Mutating a nanobody against a bacterial glycogen debranching enzyme domain protein

Target sequence: MSINFGREICGDHTKAEEYEWLVTNGIGGYASGTLSGMLTRRYHGLLVGALKPPLERSLLLSKLDETVKYRDKYYPIHTNRWEDGTIEPSGYQNIESFTLEGTIPKWSFACADALLQKRIWMQHGQNTTYIQYALERGSSPIKLSIKALVNYRDYHGNTIDLSGNKSKL

Starting nanobody sequence: QVQLQESGGGLVQPGGSLRLSCAASGFTLSRSIMSWVRQAPGEGREWVSSIASIGGVTYYADSVKGRFTIARDNVKNTLYLLMDSLKSDDTAVYYCARGGPGDLPDSWGQGTQVTVSS

The two are predicted to dock like this:
Amino acid sequence: MSINFGREICGDHTKAEEYEWLVTNGIGGYASGTLSGMLTRRYHGLLVGALKPPLERSLLLSKLDETVKYRDKYYPIHTNRWEDGTIEPSGYQNIESFTLEGTIPKWSFACADALLQKRIWMQHGQNTTYIQYALERGSSPIKLSIKALVNYRDYHGNTIDLSGNKSKL
Amino acid sequence: QVQLQESGGGLVQPGGSLRLSCAASGFTLSRSIMSWVRQAPGEGREWVSSIASIGGVTYYADSVKGRFTIARDNVKNTLYLLMDSLKSDDTAVYYCARGGPGDLPDSWGQGTQVTVSS
């Protein structure tokens, strides 16, 4: 049975923030988050290391905040809820669909006529998370800006696999 | 209030089977990542298995793959760990946790003892 969430689910931030995805490396490391990209649990993260005691450093990369620039307009594809309850940006509104390709979560973001896909997976046996962005449709180039949010106490280097574009923090 | 209560542990001979249960209350179990983690005497905690919210995708540590099965019953709001072909190395206290492996889960049960001995 395949999973395919359209705008009815992805465009409703209340529903989208309650559905959680998970990928693992088979040795206790993982990445997990919500459909919307909002962090709603302390255990959410894009790289949570497979550490055995006494090596207790776990959360290495919390979140990526992404913004697409296309034809001089900006389209966030991430979502944040602030302490006062404000949702800004509302990147969930740009999610056209979410599906699983096997075990791999895949988002399709619609930014006007551009369609950008995001996929996340881990390398088996290694504390490495791959995050791939692929432009599937568009009549003009895009610029993808990415901000990484990390935990300095438990920071461990990671690898981000970007198809077609790279951004500096 | 989130509560997790494990049961089903016990003494079993090598090659035997057990089913652990984890009754959840205070949240909808199927909307969270759930994990089984174990701790042997004198050891740190070791991830065993997880089940994702979306798609119910299951994951296993290499040491238990092919022998253990994680499952959930959304009607009973209960998580299971079906353990087959048990070995002495599987002796541990088994914990149900809301979240992924490691020290980051936000809720833990009290644990249930599994002892594999002849």

The target was a bacterial protein containing a glycogen debranching enzyme N-terminal domain of the bacterial and archaeal type, and the sequence shown may be just one domain of it. All structures and binding effects described here were predicted by computation, not measured. Residues are numbered sequentially along each chain, without an antibody numbering scheme.

The site spanned strands and loops of the target. In the nanobody's second binding loop, CDR2, Ile54 lay among target Ile3, Phe5, Tyr19, Trp21, Leu35, Phe98 and Leu100, its backbone hydrogen bonded to that of target Glu20. Binder Ile33, Ala52 and Tyr59 gathered around target Leu22, while framework Trp47 covered the target loop from Gly26 to Gly28. In CDR1, Arg31 formed a salt bridge with target Glu18. CDR3 faced a mixed surface that included target Tyr30, Arg41, Arg42, Tyr43 and Val48. Each mutant was built on, and compared with, the best design so far, called the reference.

The first mutant, V57I in CDR2, ranked about level with the starting design. Binder Val57 had rested against target Thr103, and isoleucine, larger by a carbon, also reached Leu100. The added hydrophobic contact brought no evident advantage, and the starting design remained the reference.

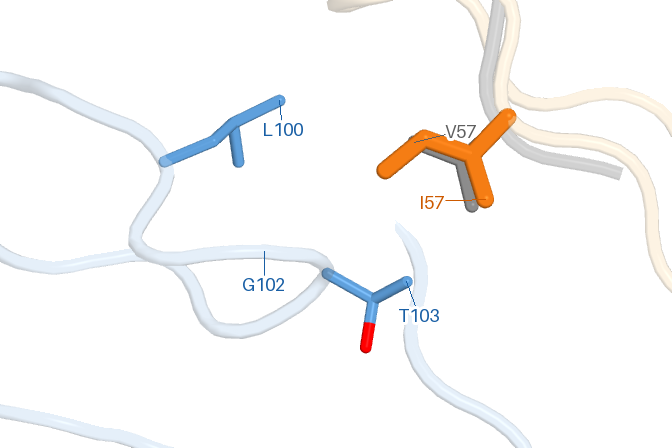
V57I is shown with the old side chain in gray, the new one in orange, and target Leu100, Gly102 and Thr103 in blue. In every panel, a dashed line is a polar contact in that particular model; the text counts only contacts that most of the models share.

P105A in CDR3 gave a predicted gain. Binder Pro105 had made no consistent contact with the target, and alanine only grazed target Tyr43, so direct contacts explained little. Proline restricts the backbone, and removing it may have let the loop settle more comfortably. This mutant became the reference.

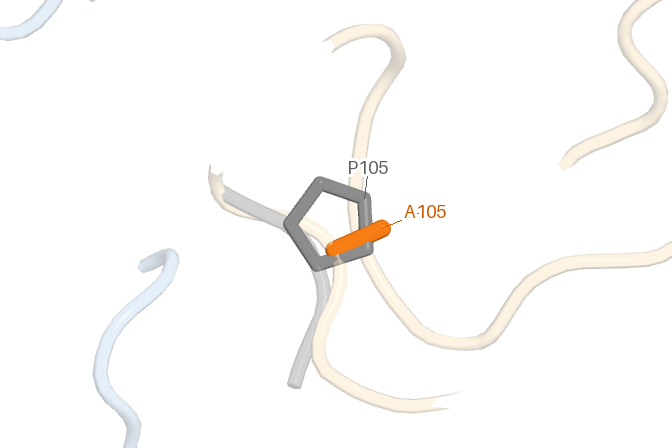
P105A is shown with no target residue near enough to draw.

R31S+R98Y, in CDR1 and CDR3, ranked far lower. Serine gave up the salt bridge from binder Arg31 to target Glu18 and only brushed Glu18 and Glu20. Binder Arg98 had leaned on target Tyr43 close to the like charge of Arg41, whereas tyrosine hydrogen bonded to Arg41, which also gained a salt bridge from binder Asp106. Elsewhere, binder Ile33 lost its backbone hydrogen bond to target Glu20, and CDR3 lost contact with target Gly28 and Leu59. Relieving an apparent repulsion did not seem to offset these losses, though neither mutation could be blamed alone. Both were discarded.

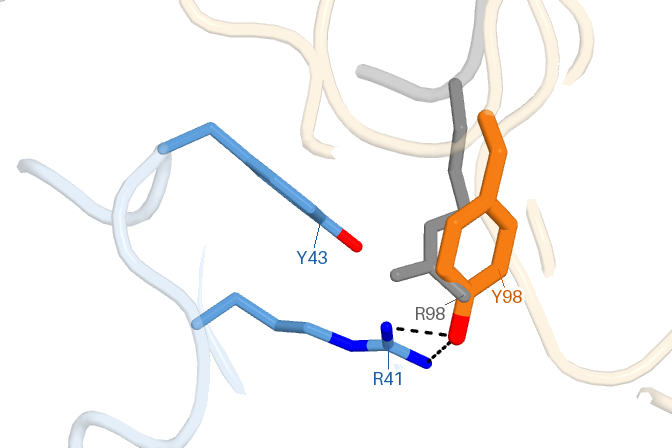
R98Y is shown with target Arg41 and Tyr43.

The predicted effect of T58P in CDR2 was neutral. Neither threonine nor proline kept a lasting contact with the target, which was consistent with a position contributing little to the interface. The reference kept Thr58.

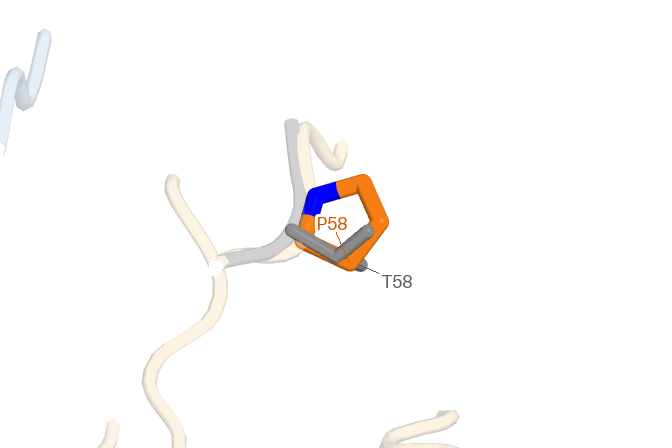
T58P is shown without target residues, none being close enough.

With I54G in CDR2, the modelled interface deteriorated sharply. Isoleucine had filled the hydrophobic pocket around target Trp21, Phe98 and Leu100, but glycine, lacking a side chain, made only glancing contact with Ile3 and Tyr19. The backbone hydrogen bonds from binder positions 54 and 33 to target Glu20 also disappeared. The side chain probably both buried nonpolar surface and held the nearby backbone in place. Ile54 stayed.

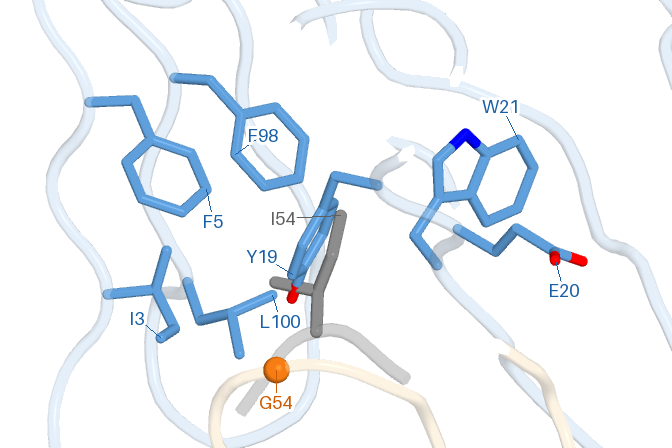
I54G is shown among target Ile3, Phe5, Tyr19, Glu20, Trp21, Phe98 and Leu100.

G100I in CDR3 produced a large predicted loss. Binder Gly100 had skimmed target Tyr30 and Tyr43, while isoleucine pressed against Leu22 and Tyr30. Although binder Asp106 gained a salt bridge to target Arg41, binder Ile33, Trp47 and Ala52 lost their respective contacts with target Tyr43, Gly26 and Leu22. The new bulk may have wedged the surfaces apart, making its own contacts at its neighbours' expense. Glycine was retained.

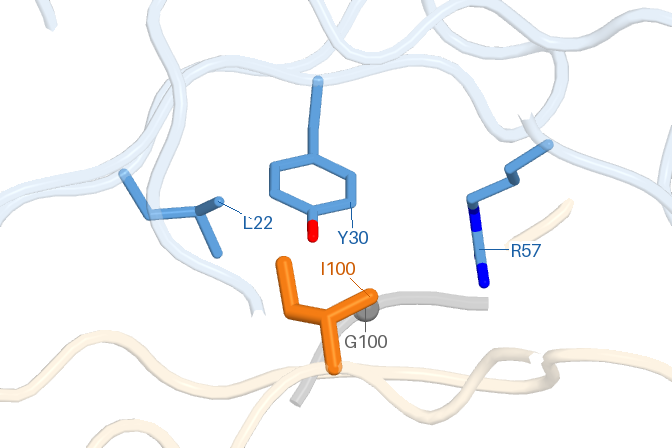
G100I is shown with target Leu22, Tyr30 and Arg57.

L104Y, also in CDR3, ranked lower. Leucine had fitted against target Tyr43, Val48 and Leu59. Tyrosine kept Tyr43 and Val48 but exchanged Leu59 for Tyr30, suggesting that a branched aliphatic side chain suited this patch better than a longer, flat ring with a polar tip. The reference was unchanged.

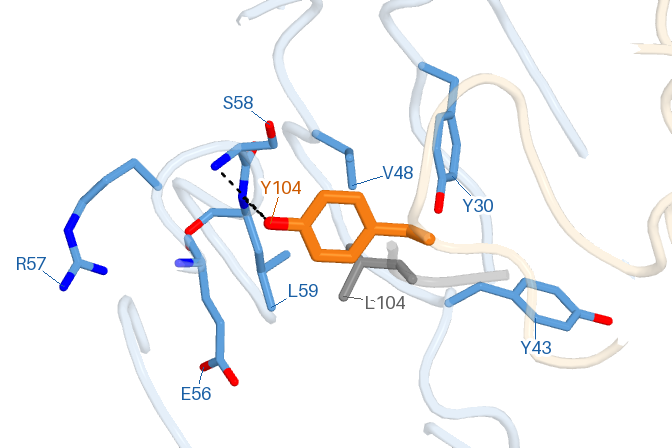
L104Y is shown with nearby target residues, including Tyr30, Tyr43, Val48 and Leu59.

For A52D+R98S, in CDR2 and CDR3, the predicted effect was strongly negative. Binder Ala52 had sat against target Leu22, whereas aspartate hardly met Leu22 or Glu20. Binder Ser98 lacked both the arginine's contact with target Tyr43 and its like-charge approach to Arg41. Binder Asp106 again paired with target Arg41, but binder Ile33 and Ile54 lost their backbone hydrogen bonds to target Glu20. A carboxylate beside a leucine and another acid was plausibly costly, although the double mutant could not separate this from the removal of Arg98. Neither mutation was kept.

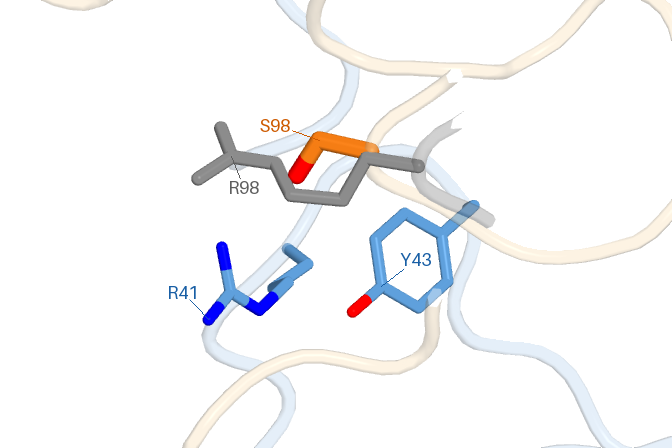
R98S is shown beside target Arg41 and Tyr43.

A52S+D106I, in the same two loops, brought a predicted loss. Serine preserved the alanine's contact with target Leu22. Isoleucine kept the aspartate's contacts with target Arg42 and Tyr43 and added Arg41. Binder Ser32 gained a hydrogen bond to target Tyr43, while binder Leu104 slipped away from target Leu59. Removing an acid near arginines, or placing a hydroxyl against leucine, could each have contributed. The pair was dropped.

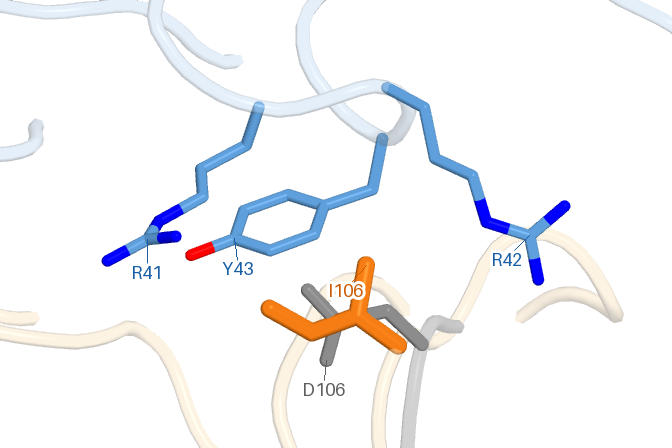
D106I is shown with target Arg41, Arg42 and Tyr43.

With R31K+G102N, in CDR1 and CDR3, the modelled interface improved. Lysine maintained the salt bridge to target Glu18, and asparagine reached target Ser58 where glycine had had no regular partner. Binder Tyr59 lost its contact with target Val23. Extending CDR3's footprint with a small polar side chain may have helped, but the gain belonged to the pair. Both mutations joined P105A in the new reference.

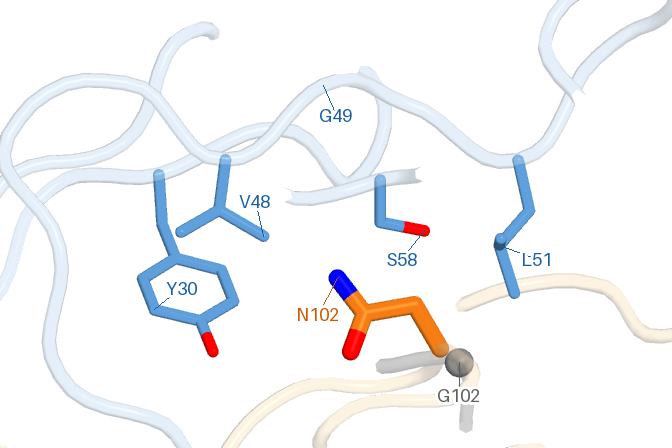
G102N is shown with target Tyr30, Val48, Gly49, Leu51 and Ser58.

D103G in CDR3 ranked lower than this reference. Binder Asp103 had made a backbone hydrogen bond to target Arg42, while glycine held no stable contact. Binder Asn102 also parted from target Ser58, and binder Ile54 from target Ile3. Glycine can still form backbone hydrogen bonds, so its flexibility may have loosened the loop shape that supported this one. Asp103 was retained.

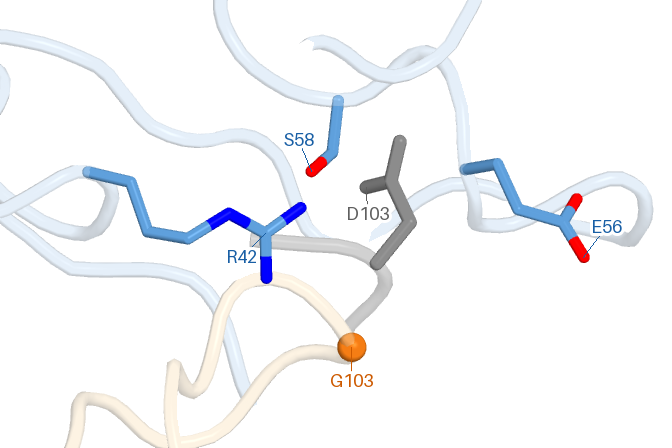
D103G is shown with target Arg42, Glu56 and Ser58.

G55I+N102E, in CDR2 and CDR3, led to a large predicted loss. Binder Gly55 had lightly touched target Ile3 and Leu100, and isoleucine engaged these along with Phe5, Trp21 and Phe98. Glutamate traded the asparagine's contact with target Ser58 for a salt bridge to Arg57. Both changes looked attractive locally, but their surroundings shifted. Binder Ser53 gained a hydrogen bond to target Glu20 as binder Ile33 lost its own, and binder Trp47 and Ala52 left target Ile27 and Leu22, respectively. Either mutation may have disturbed the overall fit, and neither was carried forward.

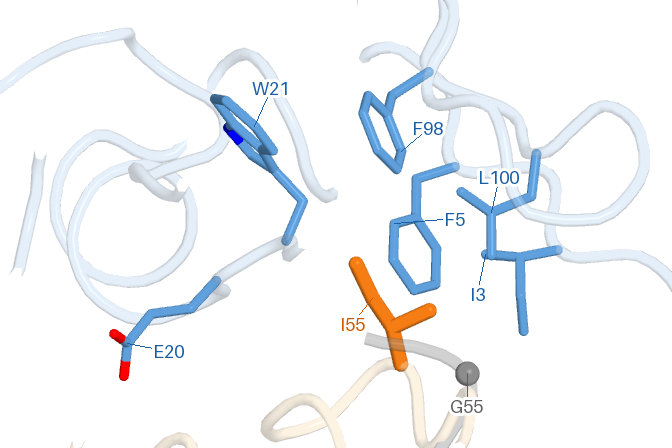
G55I is shown among target Ile3, Phe5, Glu20, Trp21, Phe98 and Leu100.

V57I, repeated on the updated reference, left the ranking essentially unchanged. Isoleucine again added target Leu100 to the valine's contact with Thr103, and this time binder Asp103 gained a salt bridge to target Arg153. The extra contacts did not translate into a predicted gain, so Val57 stayed.

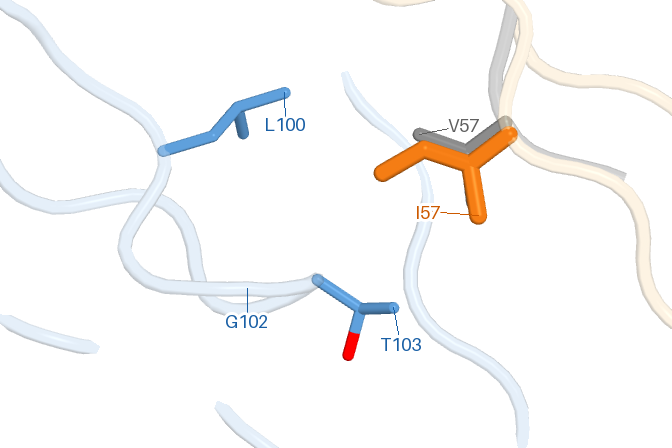
V57I is shown beside target Leu100, Gly102 and Thr103.

I54V in CDR2 gave neither a clear predicted gain nor a loss. The shorter valine no longer reached target Phe5, but it kept Ile3, Tyr19, Trp21, Phe98 and Leu100, along with the backbone hydrogen bond to Glu20. Unlike glycine, it apparently filled enough of the pocket to anchor the loop. The reference did not change.

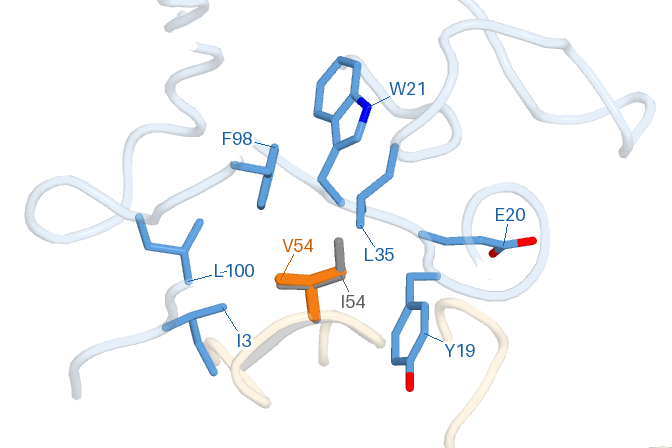
I54V is shown among target Ile3, Tyr19, Glu20, Trp21, Leu35, Phe98 and Leu100.

G55D+G100R, in CDR2 and CDR3, ranked far lower. The nanobody could not be placed reliably on the target, so there were no new contacts to interpret. Binder Gly55 had bordered target Ile3 and Leu100, and binder Gly100 had skimmed target Tyr30 and Tyr43. Larger, charged side chains may have fitted poorly at either or both of these largely nonpolar spots. Both glycines were kept.

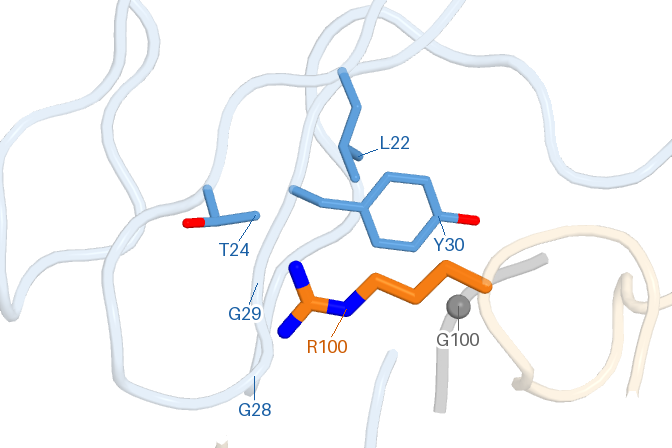
G100R is shown with target Leu22, Thr24, Gly28, Gly29 and Tyr30.

G56N in CDR2 ranked alongside the reference. Glycine had had no persistent target contact, and asparagine merely brushed target Met1, while binder Ile33 gained packing against target Glu20. Position 56 seemed to lie at the rim of the interface, with room for a side chain but little to engage. The mutant was not adopted.

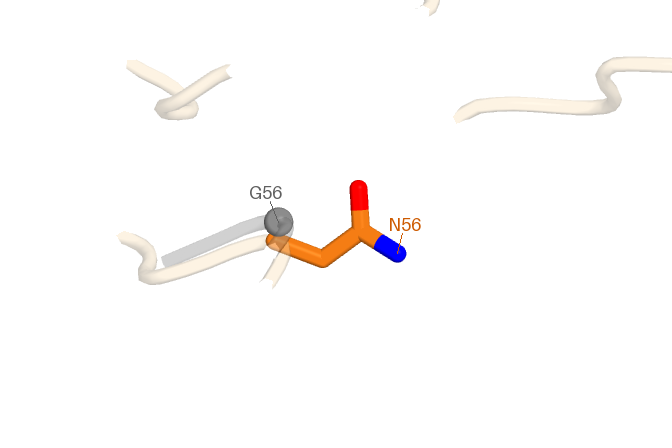
G56N is shown with no target residue within drawing distance.

S53R+I54V+G56N+V57I, all in CDR2, had a positive predicted effect. Binder Ser53 had rested against target Glu20, and arginine added contact with Tyr19 and a hydrogen bond to the backbone of Glu18. Binder Val54 stayed in the pocket and kept its backbone hydrogen bond, though it missed target Ile3 and Phe5. Binder Asn56 found no lasting partner, and Ile57 again reached target Leu100. Because those three mutations had each been neutral alone, S53R was the likeliest contributor, but it was never tested by itself and the four may have acted together. All were kept.

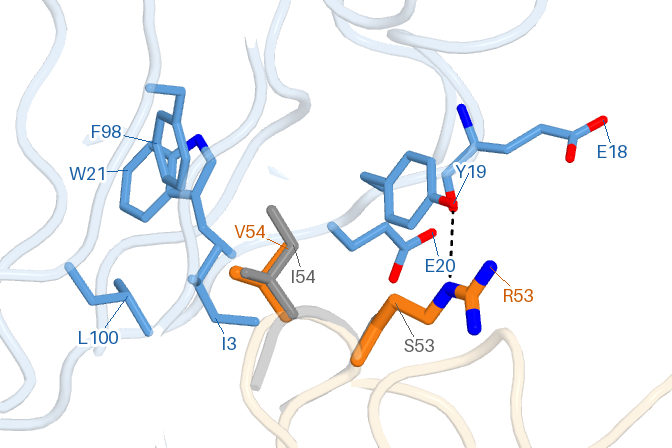
I54V and S53R are shown with target Ile3, Glu18, Tyr19, Glu20, Trp21, Phe98 and Leu100.

That mutant was the best design overall. It carried R31K+S53R+I54V+G56N+V57I+G102N+P105A, ranked far higher than the start, and had a confidently predicted interface.

Final nanobody sequence: QVQLQESGGGLVQPGGSLRLSCAASGFTLSKSIMSWVRQAPGEGREWVSSIARVGNITYYADSVKGRFTIARDNVKNTLYLLMDSLKSDDTAVYYCARGGPNDLADSWGQGTQVTVSS

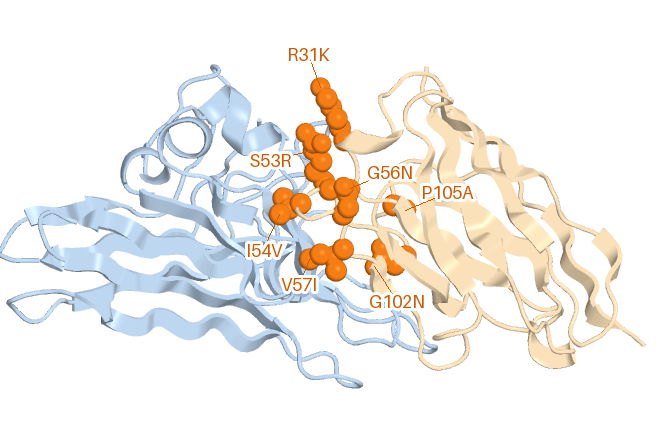
The final complex is shown with the target in pale blue, the binder in pale orange, and the side chains that differ from the start as orange spheres.

Against this target, the predictions favored a branched hydrophobic side chain, isoleucine or valine, at binder position 54, seated against target Trp21, Phe98 and Leu100. They also favored keeping the backbone hydrogen bonds from binder positions 33 and 54 to target Glu20. Binder Ile33, Ala52 and Tyr59 around target Leu22, with binder Trp47 nearby, carried the middle of the interface, although of these only Ala52 was varied. In CDR3, leucine was preferred to tyrosine at 104, aspartate to glycine at 103, and alanine to proline at 105, and all three positions ended with backbone hydrogen bonds to target Arg42. Basic residues at binder positions 31 and 53, asparagine at 102, and the original Ala52, Arg98 and Asp106 had support only from combined mutations.

The predictions argued against emptying the pocket at binder position 54 or adding bulk at 100, and, less certainly, against an acid at 52 or replacing the glycine at 55. Binder positions 56 to 58 tolerated the changes tried. New local contacts generally did not pay when the packing and hydrogen bonds around target Glu20 and Leu22 came apart.